The target is an S24/S26 family peptidase from unclassified Anaerocolumna.

Target sequence: MSEVKFIKASSMIPAAEELLEAGKGVRITVTGMSMYPFLRENKDSVELVKVSYKEVSKGDILLVLKDREHYVLHRLFFKRKKHFYLNGDAQQWFEGPIYPDQLIAKVSKVYREDRCIDCSDKGWRALSFLWRLIFPLRYVAIKSYRKFQRMANHRIRSTLS

Starting minibinder: QDDFEYEFEDPRRFLAAVAIYFFAQVLDDLDDEELVERLEELWQQLQKILKENPNNPEKFFKIAGKFVEVFADYREKRR

Predicted structure:
Amino acid sequence: MSEVKFIKASSMIPAAEELLEAGKGVRITVTGMSMYPFLRENKDSVELVKVSYKEVSKGDILLVLKDREHYVLHRLFFKRKKHFYLNGDAQQWFEGPIYPDQLIAKVSKVYREDRCIDCSDKGWRALSFLWRLIFPLRYVAIKSYRKFQRMANHRIRSTLS
Amino acid sequence: QDDFEYEFEDPRRFLAAVAIYFFAQVLDDLDDEELVERLEELWQQLQKILKENPNNPEKFFKIAGKFVEVFADYREKRR
Repeated sequence: MSEVKFIKASSMIPAAEELLEAGKGVRITVTGMSMYPFLRENKDSVELVKVSYKEVSKGDILLVLKDREHYVLHRLFFKRKKHFYLNGDAQQWFEGPIYPDQLIAKVSKVYREDRCIDCSDKGWRALSFLWRLIFPLRYVAIKSYRKFQRMANHRIRSTLS
Repeated sequence: QDDFEYEFEDPRRFLAAVAIYFFAQVLDDLDDEELVERLEELWQQLQKILKENPNNPEKFFKIAGKFVEVFADYREKRR
């Protein structure tokens, strides 16, 4: 495994697929809010590695080609022998059935602010597992976190004025 | 308020999310493919209702009841 290529625009994902097939890691910028709060749009990026369906586990964040045209970066919720279901962290519904030939890659690392988080890290895996368990309560968790952020931002602006 | 808006002020939506989650666990644990196919169809209908028509509890409840009934009949036959 040689270098990791950084690709910023989602239009370049087909090029990322070619690099992954060649055995290279690829780093992409997160777009969309469906993986909030774990992955933040235009703030976080992820490193992708090629993976086989046999090797993916519940809680892995996977890149798939859903409609022959749309790439989706969501979390594996469960898998069956010949198909699987994904779930965005900000969503309370499941996407599927998705078939193994649609699987492109998994996230191996998350770049957030000044940190590089290996997805095999026990803390990351524990948080991912917990987030899975609180599926029915995600609305409350996300709403509370966003309210806290808005209050913190308002206080900062008031201080500077 | 954006893509994150999912109303928990309505207890019916919370119960629907709980049901969707538990039915996913049932589907994950089953190894009878024919039963899984029947239950998956119902489970997919429930998710569509939750996503597209969140204020239609009667349709959701009817289909959730069918899921439970199909699963209960399966367990009865295996006694």

All structures and effects on binding here are computed, not measured, and reflect how a structure prediction model judges the interface.

What happens with Y6→S/L27→E, in the binder's opening loop and first helix?

Prediction: A large predicted loss. In the baseline, Y6 rests against target Q92 and Y139, and L27 against target F78. The candidate cannot be placed reliably, so lost hydrophobic contact at either position is only a plausible explanation.

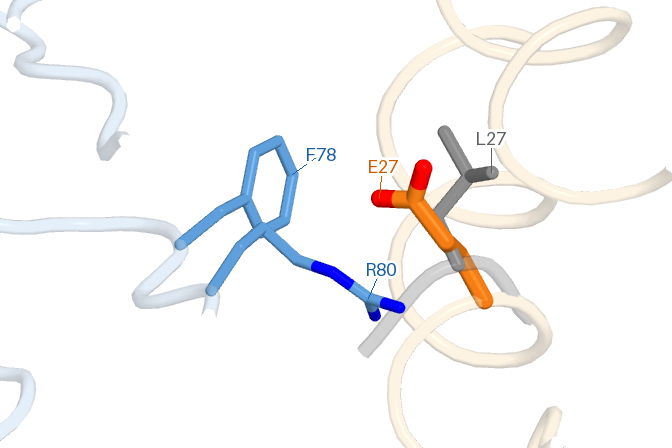
L27→E near target F78 and R80, with the old side chain gray, the new one orange and target residues blue. Throughout, dashed lines are the polar contacts of just the one model drawn; only those that persist from model to model count as bonds in the text.

How does the binder respond to F8→G/E9→A, which trims two loop side chains?

Prediction: Predicted affinity is about unchanged. F8's contacts with target Y139 and V140 disappear, as does E9's hydrogen bond to Y139, suggesting that these contribute little. The starting design remains the baseline.

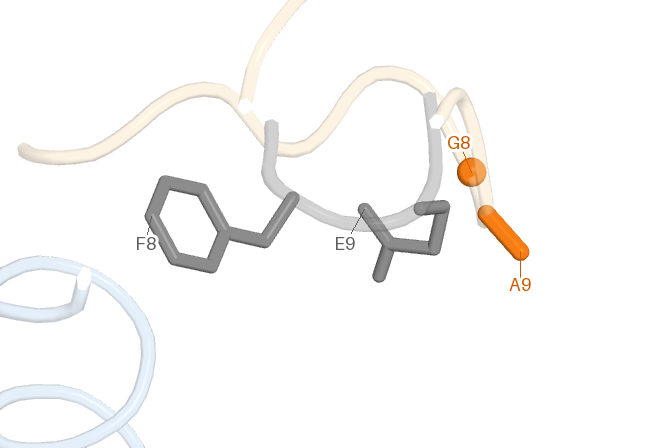
F8→G/E9→A, with the old binder laid onto the new pose and no target residue near enough to draw.

What follows from E9→Q/E40→R, which neutralizes a loop charge and reverses one in the second helix?

Prediction: The modelled interaction gets much weaker. Baseline E40 hydrogen-bonds to target H83 and Y85. Arginine cannot accept hydrogen bonds as glutamate does and may repel target R80, though there is no dependable structure to confirm this.

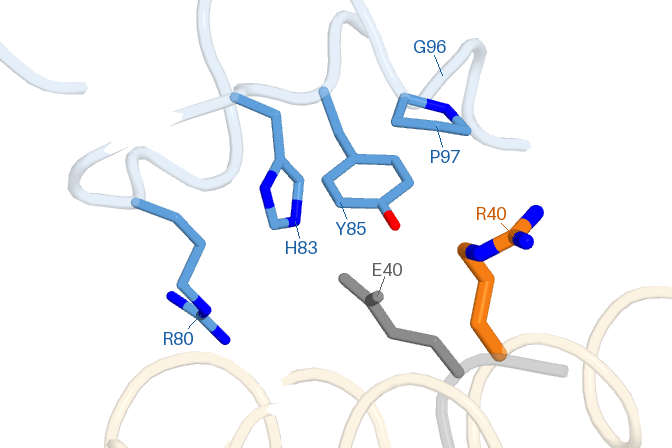
E40→R with target R80, H83 and Y85.

What if the same loop substitution accompanies a first-helix change, in E9→Q/L27→I?

Prediction: The predicted effect is neutral, and neither substitution is kept. Q9 touches target Y139 without the hydrogen bond, while I27 preserves the hydrophobic contact with target F78 and the backbone hydrogen bond to R80. Tolerance of Q9 here points to E40→R as the previous candidate's problem.

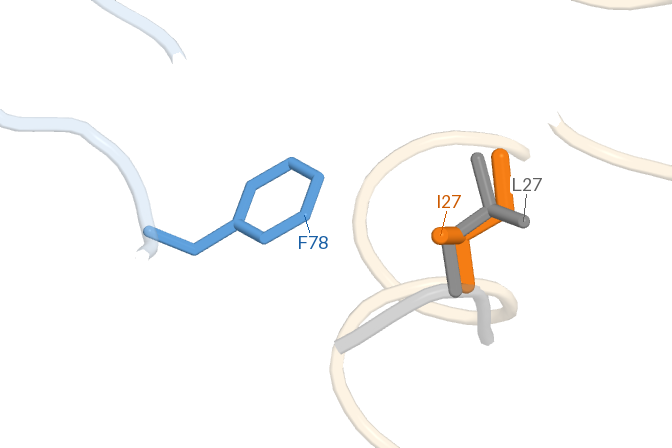
L27→I beside target F78.

How does Y21→G/A24→K, in the first helix, fare?

Prediction: It is computed to be highly unfavorable. Baseline Y21 lies against target F77, F135 and P136, and A24 against F77 and F94. No trustworthy pose emerges. Glycine probably uncovers this nonpolar patch and loosens the helix, while lysine may crowd it with a long, charged chain.

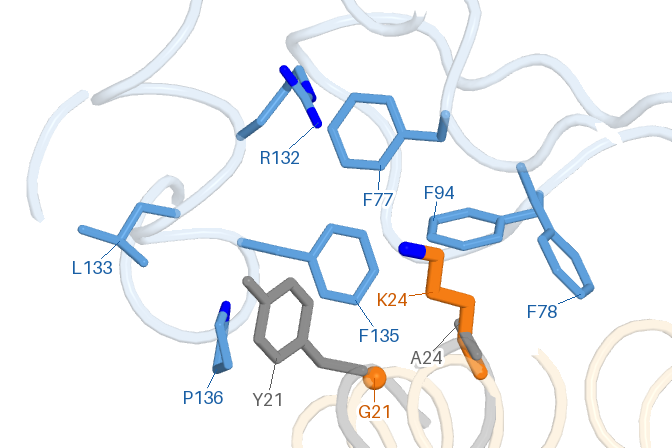
Y21→G/A24→K with target F77, F78, F94, F135 and P136.

What does F14→Y/L30→F do, in the first helix and the loop after it?

Prediction: Modelled binding holds about level, so the baseline stays. The binder's ring at 14 trades target P136 and L137 for Y139. Position 30 still hydrogen-bonds to target R80 through the backbone, which may explain why its side chain can vary.

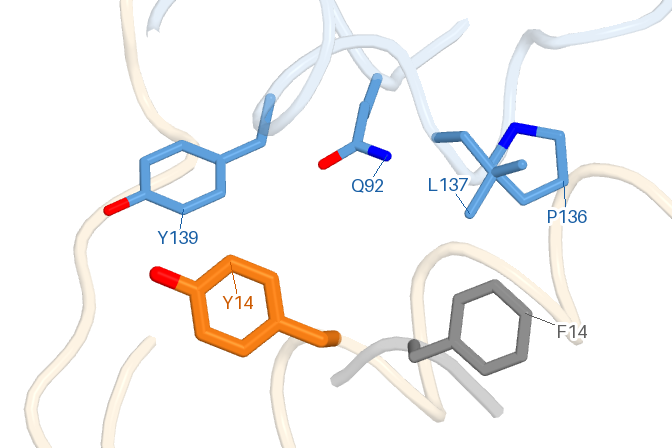
F14→Y with target Q92, P136, L137 and Y139.

What comes of L27→W/W43→F, enlarging a first-helix residue and shrinking a second-helix one?

Prediction: Predicted affinity decreases sharply. Binder W43 spans target F78, Y85 and F94, whereas F43 reaches only F94. Binder W27 touches F78 and Y85, and A24 picks up F78, but this rearranged coverage apparently cannot replace the original fit. Either substitution could be responsible.

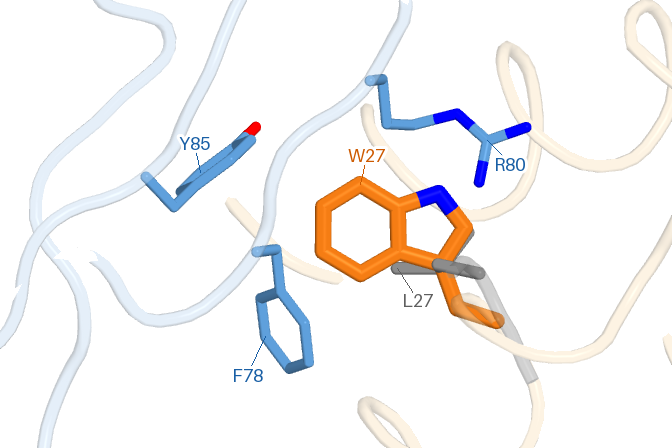
L27→W with target F78, R80 and Y85.

What is the effect of Y6→F/E33→W, in the opening loop and second helix?

Prediction: The predicted effect is strongly negative. F6 keeps target Q92 and Y139 and adds A90, Q91 and I142. W33, however, gives up the salt bridge to target R80 and finds no stable partner, while binder L27 and V36 lose their packing against target F78 and R80, respectively. The damage around R80 seems the likelier cause.

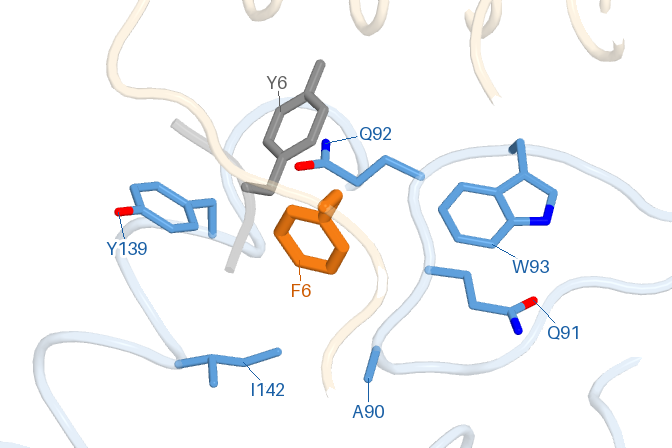
Y6→F with target A90, Q91, Q92, Y139 and I142.

How about D2→Y/E33→V, replacing acids in the opening loop and second helix?

Prediction: The modelled interaction gets far weaker. Binder D2 loses its salt bridge to target R146, with tyrosine touching M33 instead, and V33 cannot pair with target R80. A second loss involving E33 suggests that its charge matters, although neither candidate isolates it.

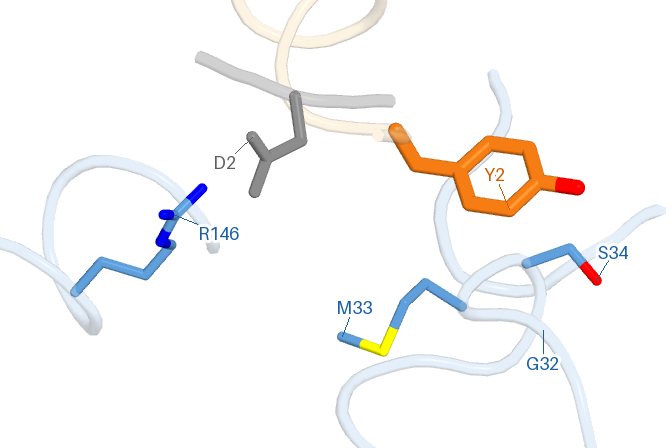
D2→Y with target M33 and R146.

Where does F8→L/A17→Q, in the opening loop and first helix, leave the design?

Prediction: There is no clear predicted gain or loss, and the pair is not retained. L8 lets go of target Y139 and V140. Q17 keeps target P136 and adds Q92, and binder Y21 gains target L133. Position 17 appears to have room for more than alanine.

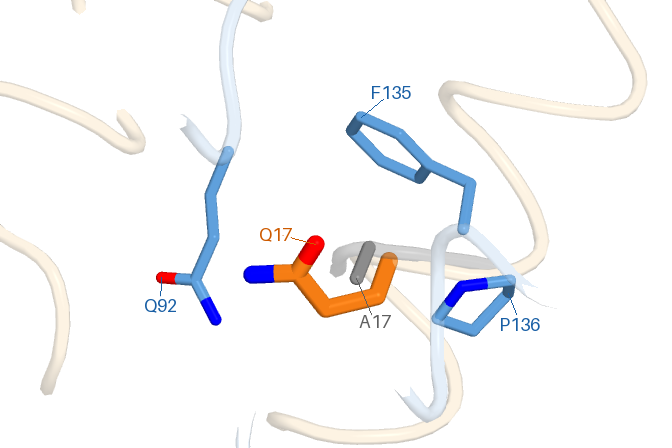
A17→Q with target Q92, F135 and P136.

What results from Y21→K/A24→P in the first helix?

Prediction: Predicted affinity decreases greatly. The binder's placement is too uncertain to read contacts. Lysine would bring charge to target F77, F135 and P136, where tyrosine offered a ring, and proline probably distorts the helix facing target F94.

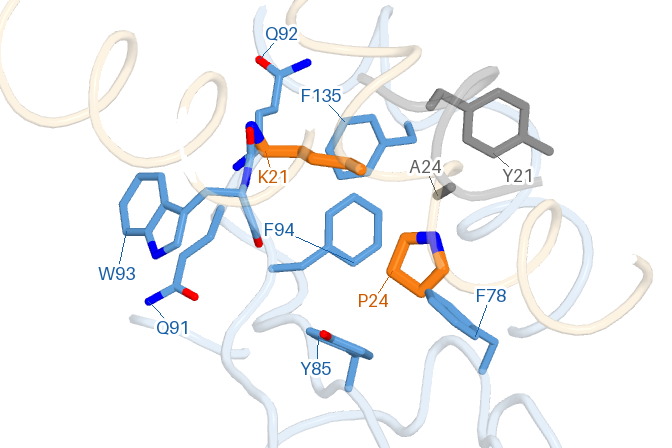
Y21→K/A24→P laid onto the baseline's pose, with target F78, Y85, F94 and F135.

How does A24→Q/Q47→M, spanning the first two helices, compare with the baseline?

Prediction: The pair is computed to be very unfavorable. Q24 touches target F78 instead of F77 and F94. M47 contacts target Y85 and F94 but loses the hydrogen bond to F94's backbone. The binder's opening loop also sheds contacts, although E40 gains a salt bridge to target R80. Position 24 may need to be small, but the lost hydrogen bond could matter too.

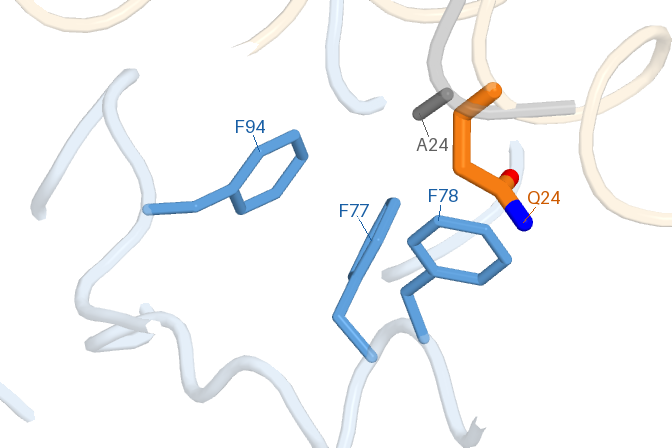
A24→Q with target F77, F78 and F94.

What about E9→M/E40→D, which alters the opening loop and shortens a second-helix acid?

Prediction: The predicted loss is large. M9 gives up the bond to target Y139 and only grazes K143. D40 still hydrogen-bonds to target H83 and Y85 and adds a salt bridge to R80. Yet the pose shifts, separating binder Y6, A17 and A24 from target Q92, P136 and F94, respectively. Since position 9 tolerates other changes, the shorter acid may be pulling the binder out of register.

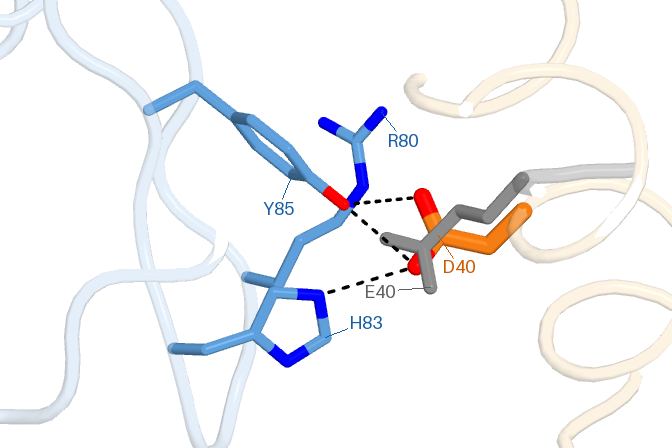
E40→D with target R80, H83 and Y85.

What happens when the first helix takes I20→L/D28→G?

Prediction: Predicted affinity increases, and this candidate becomes the baseline. I20 lay against target F94 and F135, while L20 only brushes Q92 and F94. G28 gives up the salt bridge to target K58 and most contact with F78. These thinner contacts do not explain the gain, but their neighbors might: binder D29 takes over K58, A24 reaches F78, and Q25 hydrogen-bonds to target R132. Neither substitution can be credited alone.

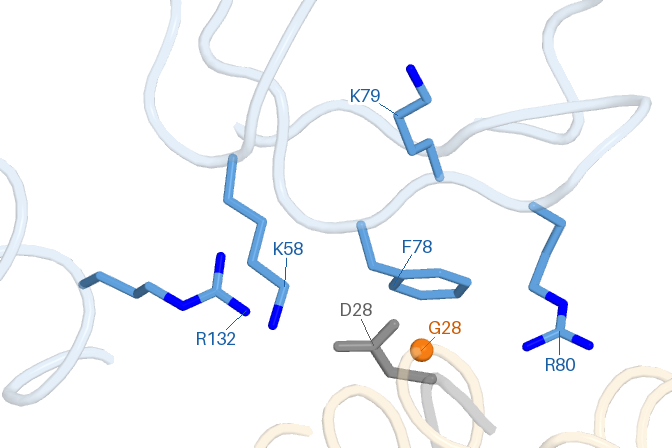
D28→G with target K58, F78 and R80.

What does A17→L/Y21→H, also in the first helix, do to this baseline?

Prediction: The modelled interaction gets stronger, and both substitutions are carried forward. L17 extends beyond target P136 to Q92 and F135. H21 retains tyrosine's partners, adds target L133 and hydrogen-bonds to the backbone of R132. Binder Q25 loses its bond to R132, but R13 bonds to target Q92 and L20 settles against F94. Fuller nonpolar contact and a compact, hydrogen-bonding ring may both help.

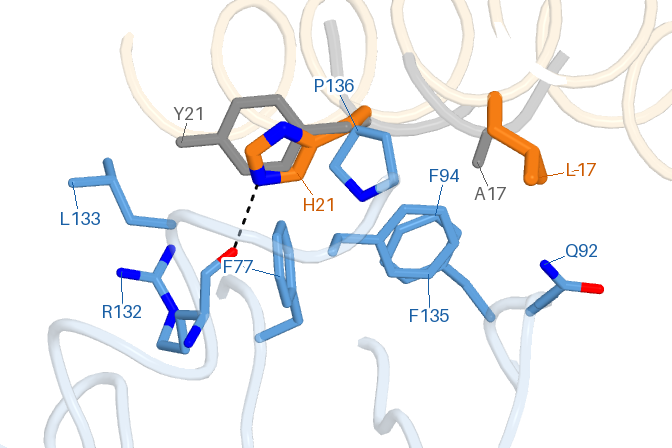
A17→L/Y21→H with target F77, Q92, R132, L133, F135 and P136.

How does E40→I/F60→S, in the second and third helices, turn out?

Prediction: The predicted effect is heavily negative. No reliable complex is modelled, but isoleucine cannot make E40's hydrogen bonds to target H83 and Y85. Binder F60 has no consistent target contact, though serine there might destabilize the binder's own fold.

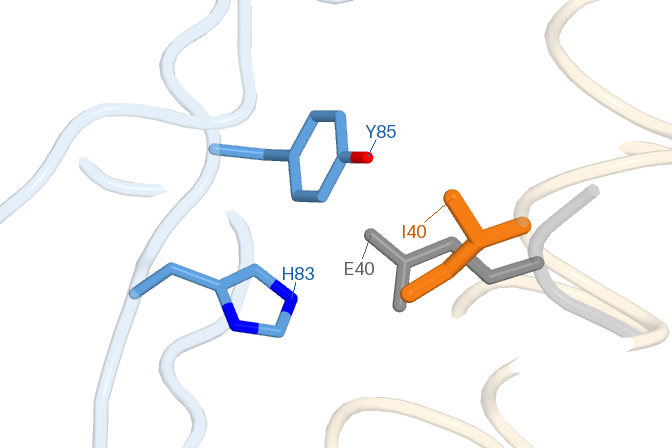
E40→I laid onto the baseline's pose, with target H83 and Y85.

The best design carries A17→L/I20→L/Y21→H/D28→G, with a confidently modelled interface and a large predicted gain over the start.

Final sequence: QDDFEYEFEDPRRFLALVALHFFAQVLGDLDDEELVERLEELWQQLQKILKENPNNPEKFFKIAGKFVEVFADYREKRR

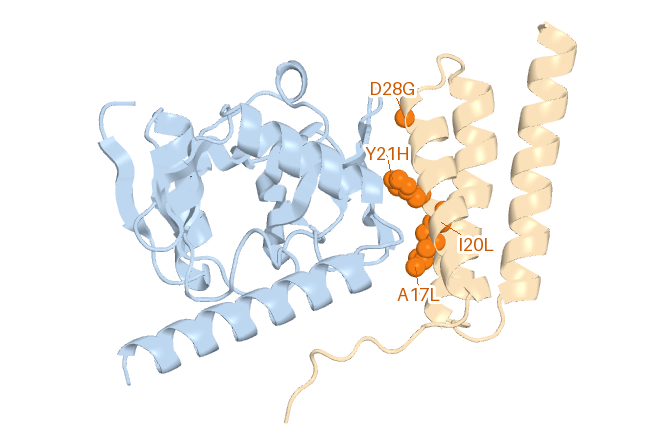
The whole final complex, with the target pale blue, the binder pale orange and side chains that differ from the start as orange spheres.

The predictions favor a first helix that fits closely over the target's nonpolar F77, F78, F94, F135 and P136. In the binder, that means leucine at 17 and 20, a hydrogen-bonding ring at 21, alanine at 24, leucine or isoleucine at 27, and glycine at 28, with D29 facing target K58. On the second helix, they favor W43 across the target's aromatic rings, E33 paired with target R80, full-length glutamate at 40 for target H83 and Y85, and Q47 for the backbone of target F94. Binder positions 8, 9, 14 and 30 appear more permissive.

Because substitutions come in pairs, these preferences are inferences. The predictions argue against bulk, charge or proline at binder position 24, removing the ring at 21, glutamate or tryptophan at 27, shrinking W43, and replacing E33 or E40, even when the candidate makes new contacts.